Engineer: The target is a DUF4488 domain-containing protein from Cellvibrio, possibly a single domain of it: MKTIYAAVTSLLLVISSWAQAGELTGAWELEYAVYKNSTGEVVGEIKDKTTLSRKVLSDRHFTFITWDKSGKFTVAASGTYSLQGKDYKETVDATSEARLMGKTYEFNCEIKEGVWIHKGLEDGILIEEHWRKIN

The starting binder is a nanobody, numbered sequentially like the target: EVQLVESGGGVVQPGGSLRLSCAASGFTFSKRDMYWYRQAAGIERELIASIYSDGSTYYVKSVKGRFTISRDNSENTMYLQMNSLRAEDTGLYYCATGPATRALLDELLHWGQGTLVTVSS

Backbone model:
């Protein structure tokens, strides 16, 4: 639950929105991703459902599974997450890919019209991912 | 070209200590996650410790509390301090690096040639 304050005078406050964990709760599917190296060169891109991924969040936990367009499994991971404003962090504690174990991924996140946008820097790679809400 | 060179392996008694080093070149070391793997005879390589670019670490249960991974970004070097060594720690120890993003998980890890650790009385 967020608290909204309105200015009593003609001066309007932009209400500091506290993104609550429930805002992310639900299921999301990967719509687009781009990965760039330190010189800005694209080193990976997901579009047109070339890679499929579904992410499901509860209040404090995340799980995702990724597969290719033929249905072949690629990777799955789960763990805990937190969200403070736009600062999203997730830490992997169970996964099919050992390199993810114990790793914390940090993203600057926002939600626009049902799309959860992740931006971050991991392993020297700039990451931008777009996750669309599904019901 | 990514190059990783391990050193510091040798023969040690049970309960002893060794310090492994991994000298890295050909990439921006400070921005990459680094890993130690080991391979015992007849077994596939297994991850034993990770050190991420933010300095955080992960250890598998069999080495947690005995091994310490660290990095020196100014020297492009990763280390593994191995204490309280046991016979089951015998094997080839490899350093590795590679991306751990969803789109890049299929890229091959870059490996060193390995350094042998033998724990025997």
């Amino acid at each position: 639950m967020k608290t909204i304050y309105a200015a009593v005078t003609s001066l309007l406050l932009v209400i500091s929105s506290w993104a609550q964990a429930g805002e992310l709760t639900g299921a999301w599917e990967l719509e687009y991703a781009v990965y760039k190296n330190s010189t800005g060169e694209v080193v990976g891109e997901i579009k047109d459902k070339t890679t499929l991924s579904r992410k499901v969040l509860s209040d404090r936990h995340f799980t995702f599974i990724t597969w290719d367009k033929s249905g072949k499994f690629t990777v799955a991971a789960s763990g805990t997450y937190s969200l403070q404003g736009k600062d999203y962090k997730e830490t992997v504690d169970a996964t099919s890919e050992a390199r993810l174990m114990g790793k914390t991924y940090e993203f600057n996140c926002e939600i626009k019209e049902g799309v959860w946008i992740h931006k971050g820097l991991e392993d020297g790679i700039l990451i931008e991912e777009h996750w669309r809400k599904i019901n | 070209e990514v190059q990783l060179v391990e050193s510091g392996g040798g023969v040690v008694q049970p309960g002893g200590s060794l310090r492994l080093s991994c000298a890295a070149s050909g990439f921006t070391f400070s921005k990459r996650d680094m890993y130690w793997y080991r391979q015992a005879a007849g077994i596939e390589r297994e991850l034993i410790a990770s050190i991420y670019s933010d300095g955080s670490t992960y250890y598998v249960k069999s080495v947690k509390g005995r091994f310490t991974i660290s990095r020196d970004n100014s020297e492009n070097t990763m280390y593994l301090q191995m204490n309280s060594l046991r016979a089951e720690d015998t094997g080839l120890y490899y350093c590795a690096t590679g991306p751990a993003t969803r789109a890049l998980l299929d890229e091959l890890l870059h490996w060193g040639q390995g350094t042998l650790v033998t724990v025997s009385s």

How does it sit?

Analyst: The structures and binding outcomes here are all computed predictions, not measurements. CDR3 supplies much of the interface. Its Arg102 lies against target Phe64 and Trp131 and forms a salt bridge with target Glu129, but is also near the positive target Lys55. Binder Thr101, Ala103 and Leu104 cover target Ile127, Tyr35, Val43 and Ile125, while binder Tyr35, Leu105 and Leu109 gather around target Arg99. Binder Asp33 pairs with target Lys103, and binder Tyr52 hydrogen-bonds to the backbone of target Met101.

Engineer: Should a binder variant with p.Tyr35Gln and p.Gly98Asn bind worse than the parent, meaning the best design so far?

Analyst: Yes, it is predicted to bind worse. In the parent, CDR1's Tyr35 rests against target Arg99, and CDR3's Gly98 grazes target Asp123. The variant has no reliable pose, so its contacts are unknown, and it does not separate the effects of the two edits. Neither is kept.

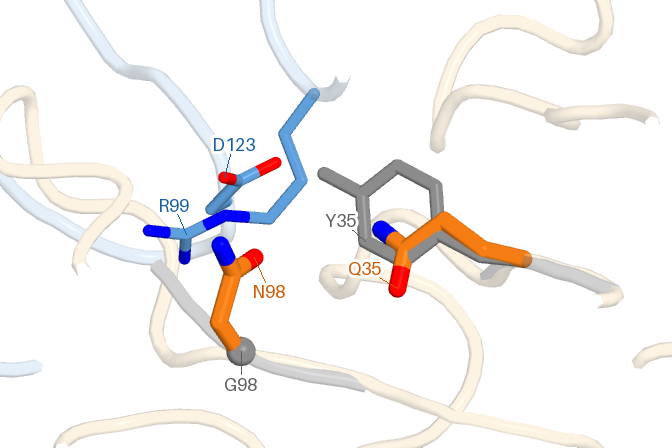
The p.Tyr35Gln and p.Gly98Asn variant laid onto the parent's pose, with old side chains gray, new ones orange, and target Arg99 and Asp123 blue. Dashes in these pictures mark polar contacts in a single prediction; the text goes by what most predictions agree on, which may be fewer bonds.

Engineer: What verdict would you give p.Arg102His?

Analyst: Neutral; predicted binding is about flat, and the parent stays. Histidine keeps the packing against target Phe64 and Trp131. It sheds the like-charge contact with target Lys55 but also the salt bridge to target Glu129, and those changes may cancel.

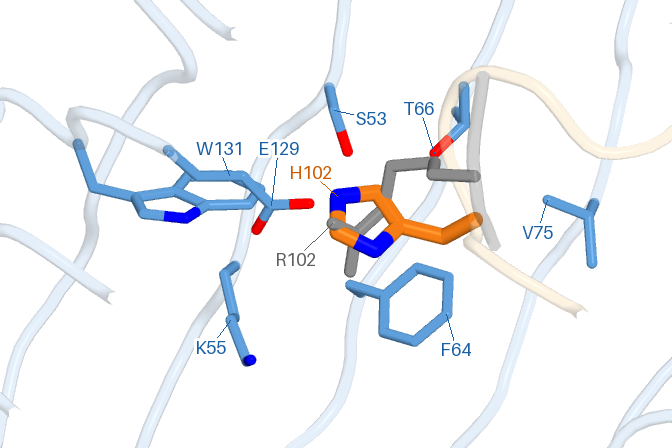
The p.Arg102His edit with target Lys55, Phe64, Glu129 and Trp131.

Engineer: Rate p.Gly98Asp as a change to the binder.

Analyst: Harmful to binding, by prediction, so it is dropped. The glycine only brushes target Asp123, and the variant cannot be placed with confidence. A negative charge near that aspartate could be unwelcome, or the loop may need glycine's flexibility.

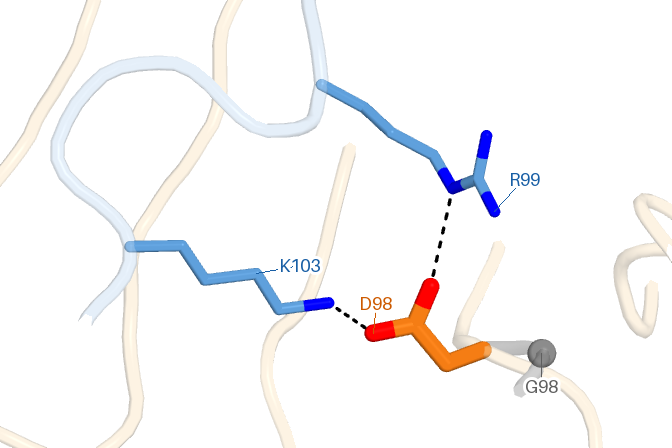
The p.Gly98Asp edit with target Arg99 and Lys103.

Engineer: Should p.Tyr35Asn bind worse than the parent?

Analyst: Yes, it is expected to bind far worse, so tyrosine stays. No dependable pose emerges. An aromatic ring offers a broad face to target Arg99, which a short amide probably cannot replace.

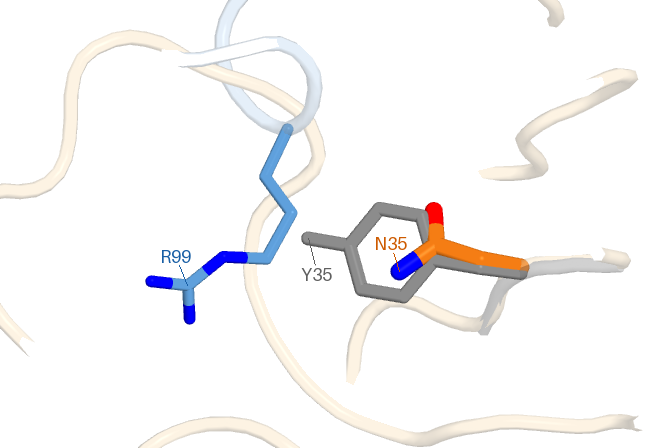
The p.Tyr35Asn variant laid onto the parent's pose, with target Arg99.

Engineer: What is your verdict on p.Asp106Ala?

Analyst: Unfavourable; predicted binding goes down, and the edit is discarded. This CDR3 aspartate has no consistent target contact in the parent, and the variant's placement is uncertain, so the contacts do not explain the loss.

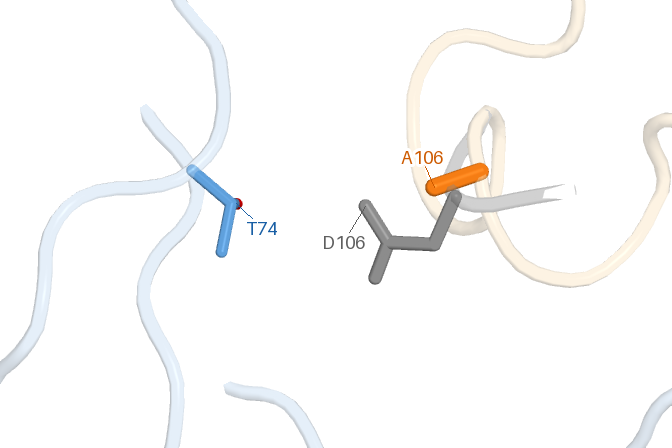
The p.Asp106Ala edit with target Thr74.

Engineer: How would you rate p.Pro99Trp?

Analyst: Most likely neutral for modelled binding, so it is not adopted. CDR3's Pro99 only skims target Arg99 and Asp123. Tryptophan lies against target Val43, Asp123 and Ile125, but binder Thr101 loses target Ile127 and binder Ala103 loses target Tyr35. It seems to trade one set of contacts for another.

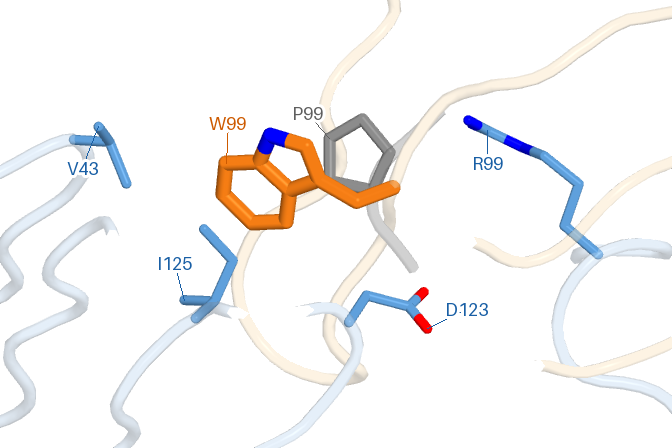
The p.Pro99Trp edit with target Val43, Arg99, Asp123 and Ile125.

Engineer: Would p.Pro99Leu bind worse than the parent?

Analyst: No, it is predicted to bind about the same. Leucine reaches target Glu122 and Ile125, while binder Thr101 again loses target Ile127. Both larger side chains appear to gain packing at a neighbour's expense. Proline stays.

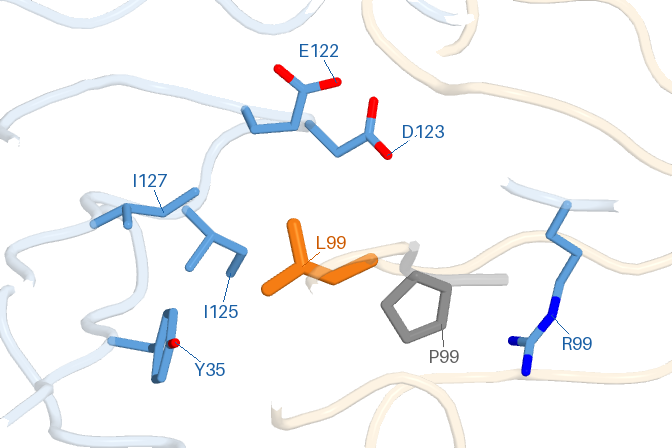
The p.Pro99Leu edit with target Glu122, Ile125 and Ile127.

Engineer: What verdict does p.Arg102Gln get?

Analyst: Favourable; predicted binding goes up, and this variant becomes the parent. Glutamine still meets target Phe64 and Trp131, and replaces the salt bridge to target Glu129 with a hydrogen bond. It plausibly escapes repulsion from target Lys55 while keeping a polar partner, which histidine does not manage. Elsewhere, binder Arg32 gains packing with target Asp123 and binder Ala100 with target Arg99, while binder Leu108 replaces Leu104 against target Val43.

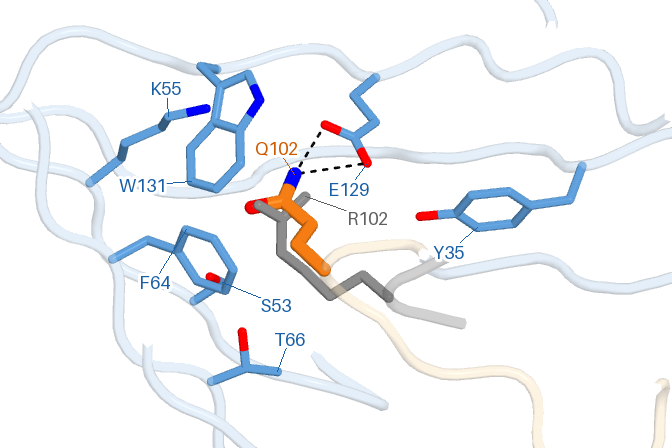
The p.Arg102Gln edit with target Lys55, Phe64, Glu129 and Trp131.

Engineer: Rate p.Asp106Trp on that parent.

Analyst: Harmful to computed binding, so it is left out. In this parent, Asp106 forms a salt bridge with target Arg99, whereas tryptophan hardly reaches that residue. Losing the charge pair may matter, though alanine also fares worse in a background without a steady bridge, so the aspartate may additionally support the loop's shape.

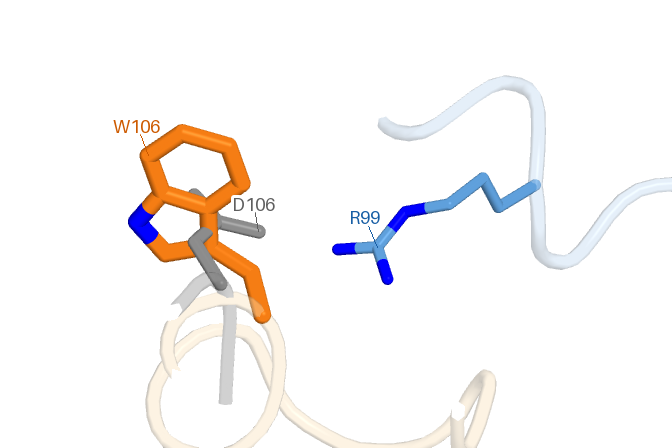
The p.Asp106Trp edit with target Arg99.

Engineer: Should the p.Tyr52Phe variant bind worse than the parent?

Analyst: No, it is predicted to bind better, and the edit carries forward. In the parent, this CDR2 tyrosine hydrogen-bonds to the backbone of target Arg99 and Met101 and leans on target Lys103. Phenylalanine gives up those bonds and settles against target Gly102 and Lys103. Burying a hydroxyl costs it its interactions with water, and the bonds here may not repay that cost.

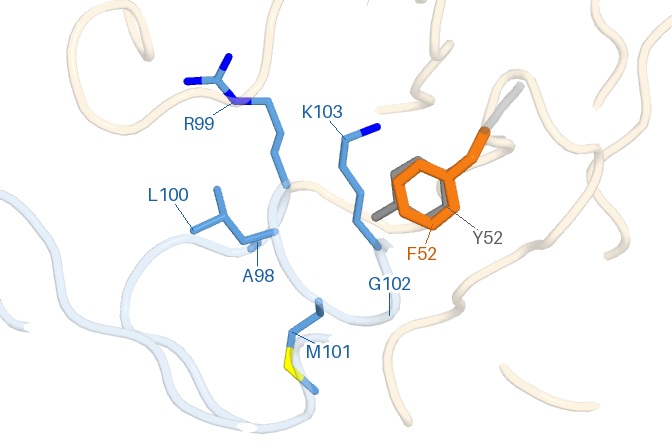
The p.Tyr52Phe edit with target Arg99, Met101, Gly102 and Lys103.

Engineer: Your verdict on p.Ala103Leu?

Analyst: Unfavourable; modelled binding falls, and the parent stands. CDR3's Ala103 touches target Tyr35, whereas leucine extends to target Leu30, Ile46, Glu129 and Trp131. However, binder Gln102 exchanges a hydrogen bond with target Thr66 for one with target Glu90, and binder Pro99 loses a backbone hydrogen bond to target Arg99. That rearrangement may outweigh the added packing.

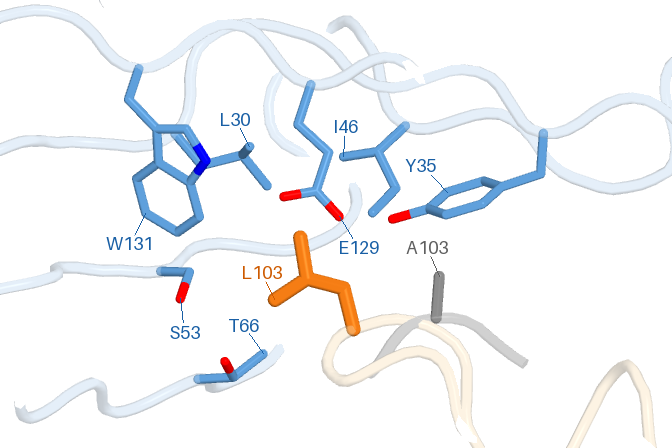
The p.Ala103Leu edit with target Leu30, Tyr35, Ile46 and Trp131.

Engineer: Rate p.Lys31Tyr together with p.Thr101Ile.

Analyst: Beneficial for predicted binding, and both join the parent. In CDR1, Lys31 scarcely meets target Asp123, while tyrosine covers target Asp123 and Gly124. In CDR3, isoleucine keeps threonine's contact with target Ile127 and adds target Tyr35, Glu122 and Ile125. Replacing a hydroxyl with hydrocarbon plausibly suits that largely nonpolar patch, but neither edit can be credited alone.

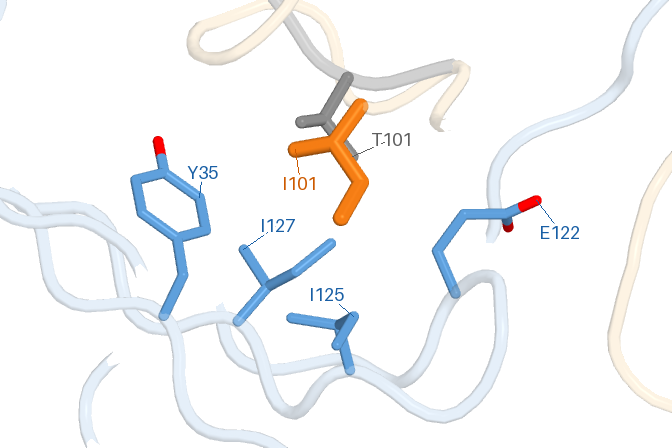
The p.Thr101Ile edit with target Tyr35, Glu122, Ile125 and Ile127.

Engineer: On this parent, should p.Ala103Leu make binding worse?

Analyst: No, here it is expected to improve binding, and it is kept. Leucine again trades target Tyr35 for target Leu30, Ile46, Glu129 and Trp131, but now also reaches target Thr66, with no contacts lost elsewhere. The preceding pair of edits may let the loop accommodate it. The same edit can therefore have opposite outcomes in different backgrounds.

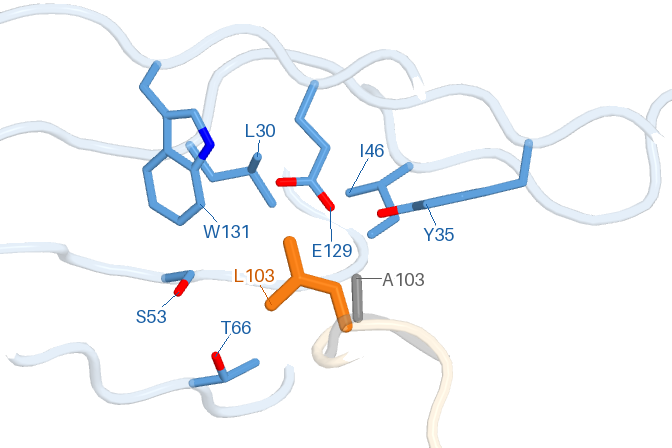
The p.Ala103Leu edit with target Leu30, Ile46, Thr66, Glu129 and Trp131.

Engineer: What verdict would you give p.Phe52Arg?

Analyst: Unfavourable; computed binding goes down, so phenylalanine remains. Arginine keeps contact with target Lys103 and makes the same backbone hydrogen bonds as tyrosine, to target Arg99 and Met101. It loses target Gly102, though, and binder Tyr58 comes away from target Met101 and Gly102. All three residues fit the idea that nonpolar packing is worth more here than those bonds.

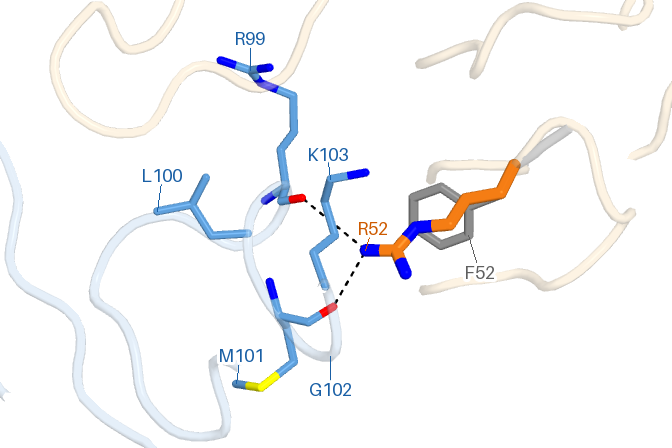
The p.Phe52Arg edit, with the parent laid onto the new pose beside target Arg99, Met101, Gly102 and Lys103.

Engineer: Rate p.Tyr35Asn in the current background.

Analyst: Harmful to predicted binding, and it is set aside. The binder's Tyr35 now both presses against target Arg99 and hydrogen-bonds to its backbone, while asparagine makes only glancing contact. Binder Leu47 also loses target Ala98, and binder Phe52 loses target Gly102. As before, asparagine seems too small for the job.

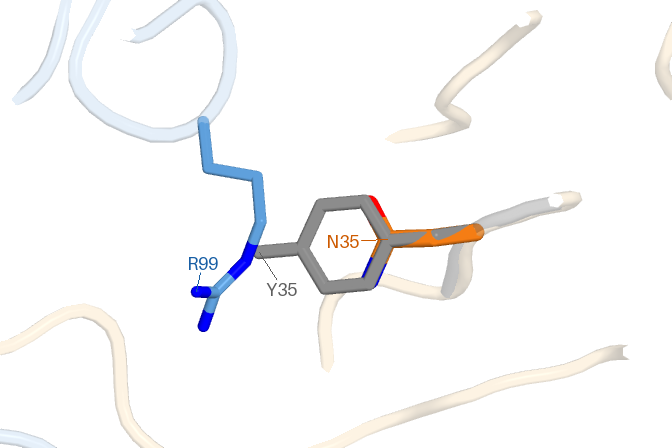
The p.Tyr35Asn edit, with the parent laid onto the new pose beside target Arg99.

Engineer: Should p.Asp33Glu bind worse than the parent?

Analyst: Yes, far worse in the prediction, so CDR1 keeps its aspartate. Both acids form a salt bridge with target Lys103 and sit near the negative target Glu122, but glutamate lacks the packing against that lysine. Binder Phe52 and Tyr58 also lose target Gly102, and binder Leu103 loses target Glu129. The extra methylene may push the surrounding interface out of register despite preserving the charge.

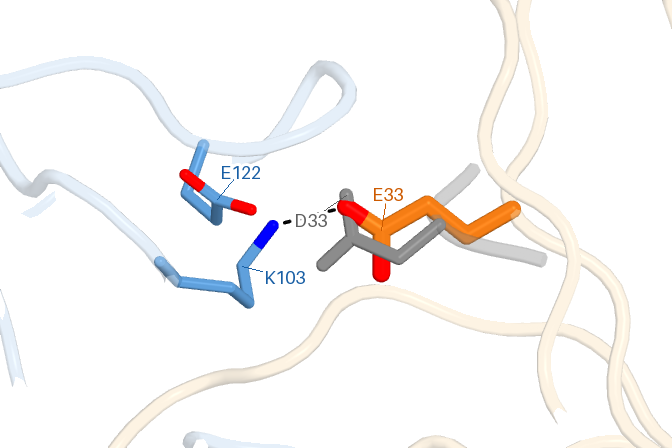
The p.Asp33Glu edit with target Lys103 and Glu122.

Engineer: Which design comes out best overall?

Analyst: The one carrying p.Lys31Tyr, p.Tyr52Phe, p.Thr101Ile, p.Arg102Gln and p.Ala103Leu. It is predicted to bind far better than the start, with a confidently modelled interface. Its sequence is: EVQLVESGGGVVQPGGSLRLSCAASGFTFSYRDMYWYRQAAGIERELIASIFSDGSTYYVKSVKGRFTISRDNSENTMYLQMNSLRAEDTGLYYCATGPAIQLLLDELLHWGQGTLVTVSS

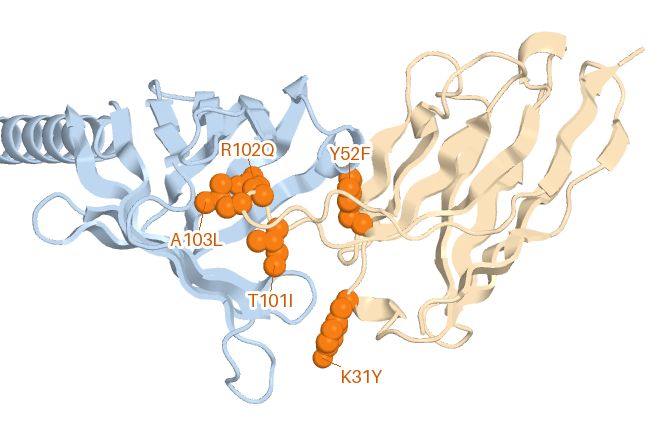
The whole final complex, with the target pale blue, the binder pale orange and side chains that differ from the start as orange spheres.

Engineer: What does this target want from a binder?

Analyst: The predictions favour hydrophobic CDR3 side chains over the target's strands: binder Ile101, supported only in combination with Tyr31, and Leu103 once that pair is present. Between Ile101 and Leu103 they favour an uncharged, hydrogen-bonding glutamine, whose partner in the final design is target Glu90.

Around target Arg99, they favour keeping the binder's aromatic Tyr35 and acidic Asp106, with Leu105 and Leu109 providing further packing. At target Lys103, they favour the short acid of binder Asp33 and the nonpolar ring of binder Phe52.

On the binder, they argue against a longer acid at position 33, a small amide at 35, arginine at 52, aspartate at 98, and alanine or tryptophan at 106. Extra bulk at 99 brings no clear gain. Added packing looks most useful when the neighbouring contacts largely survive it.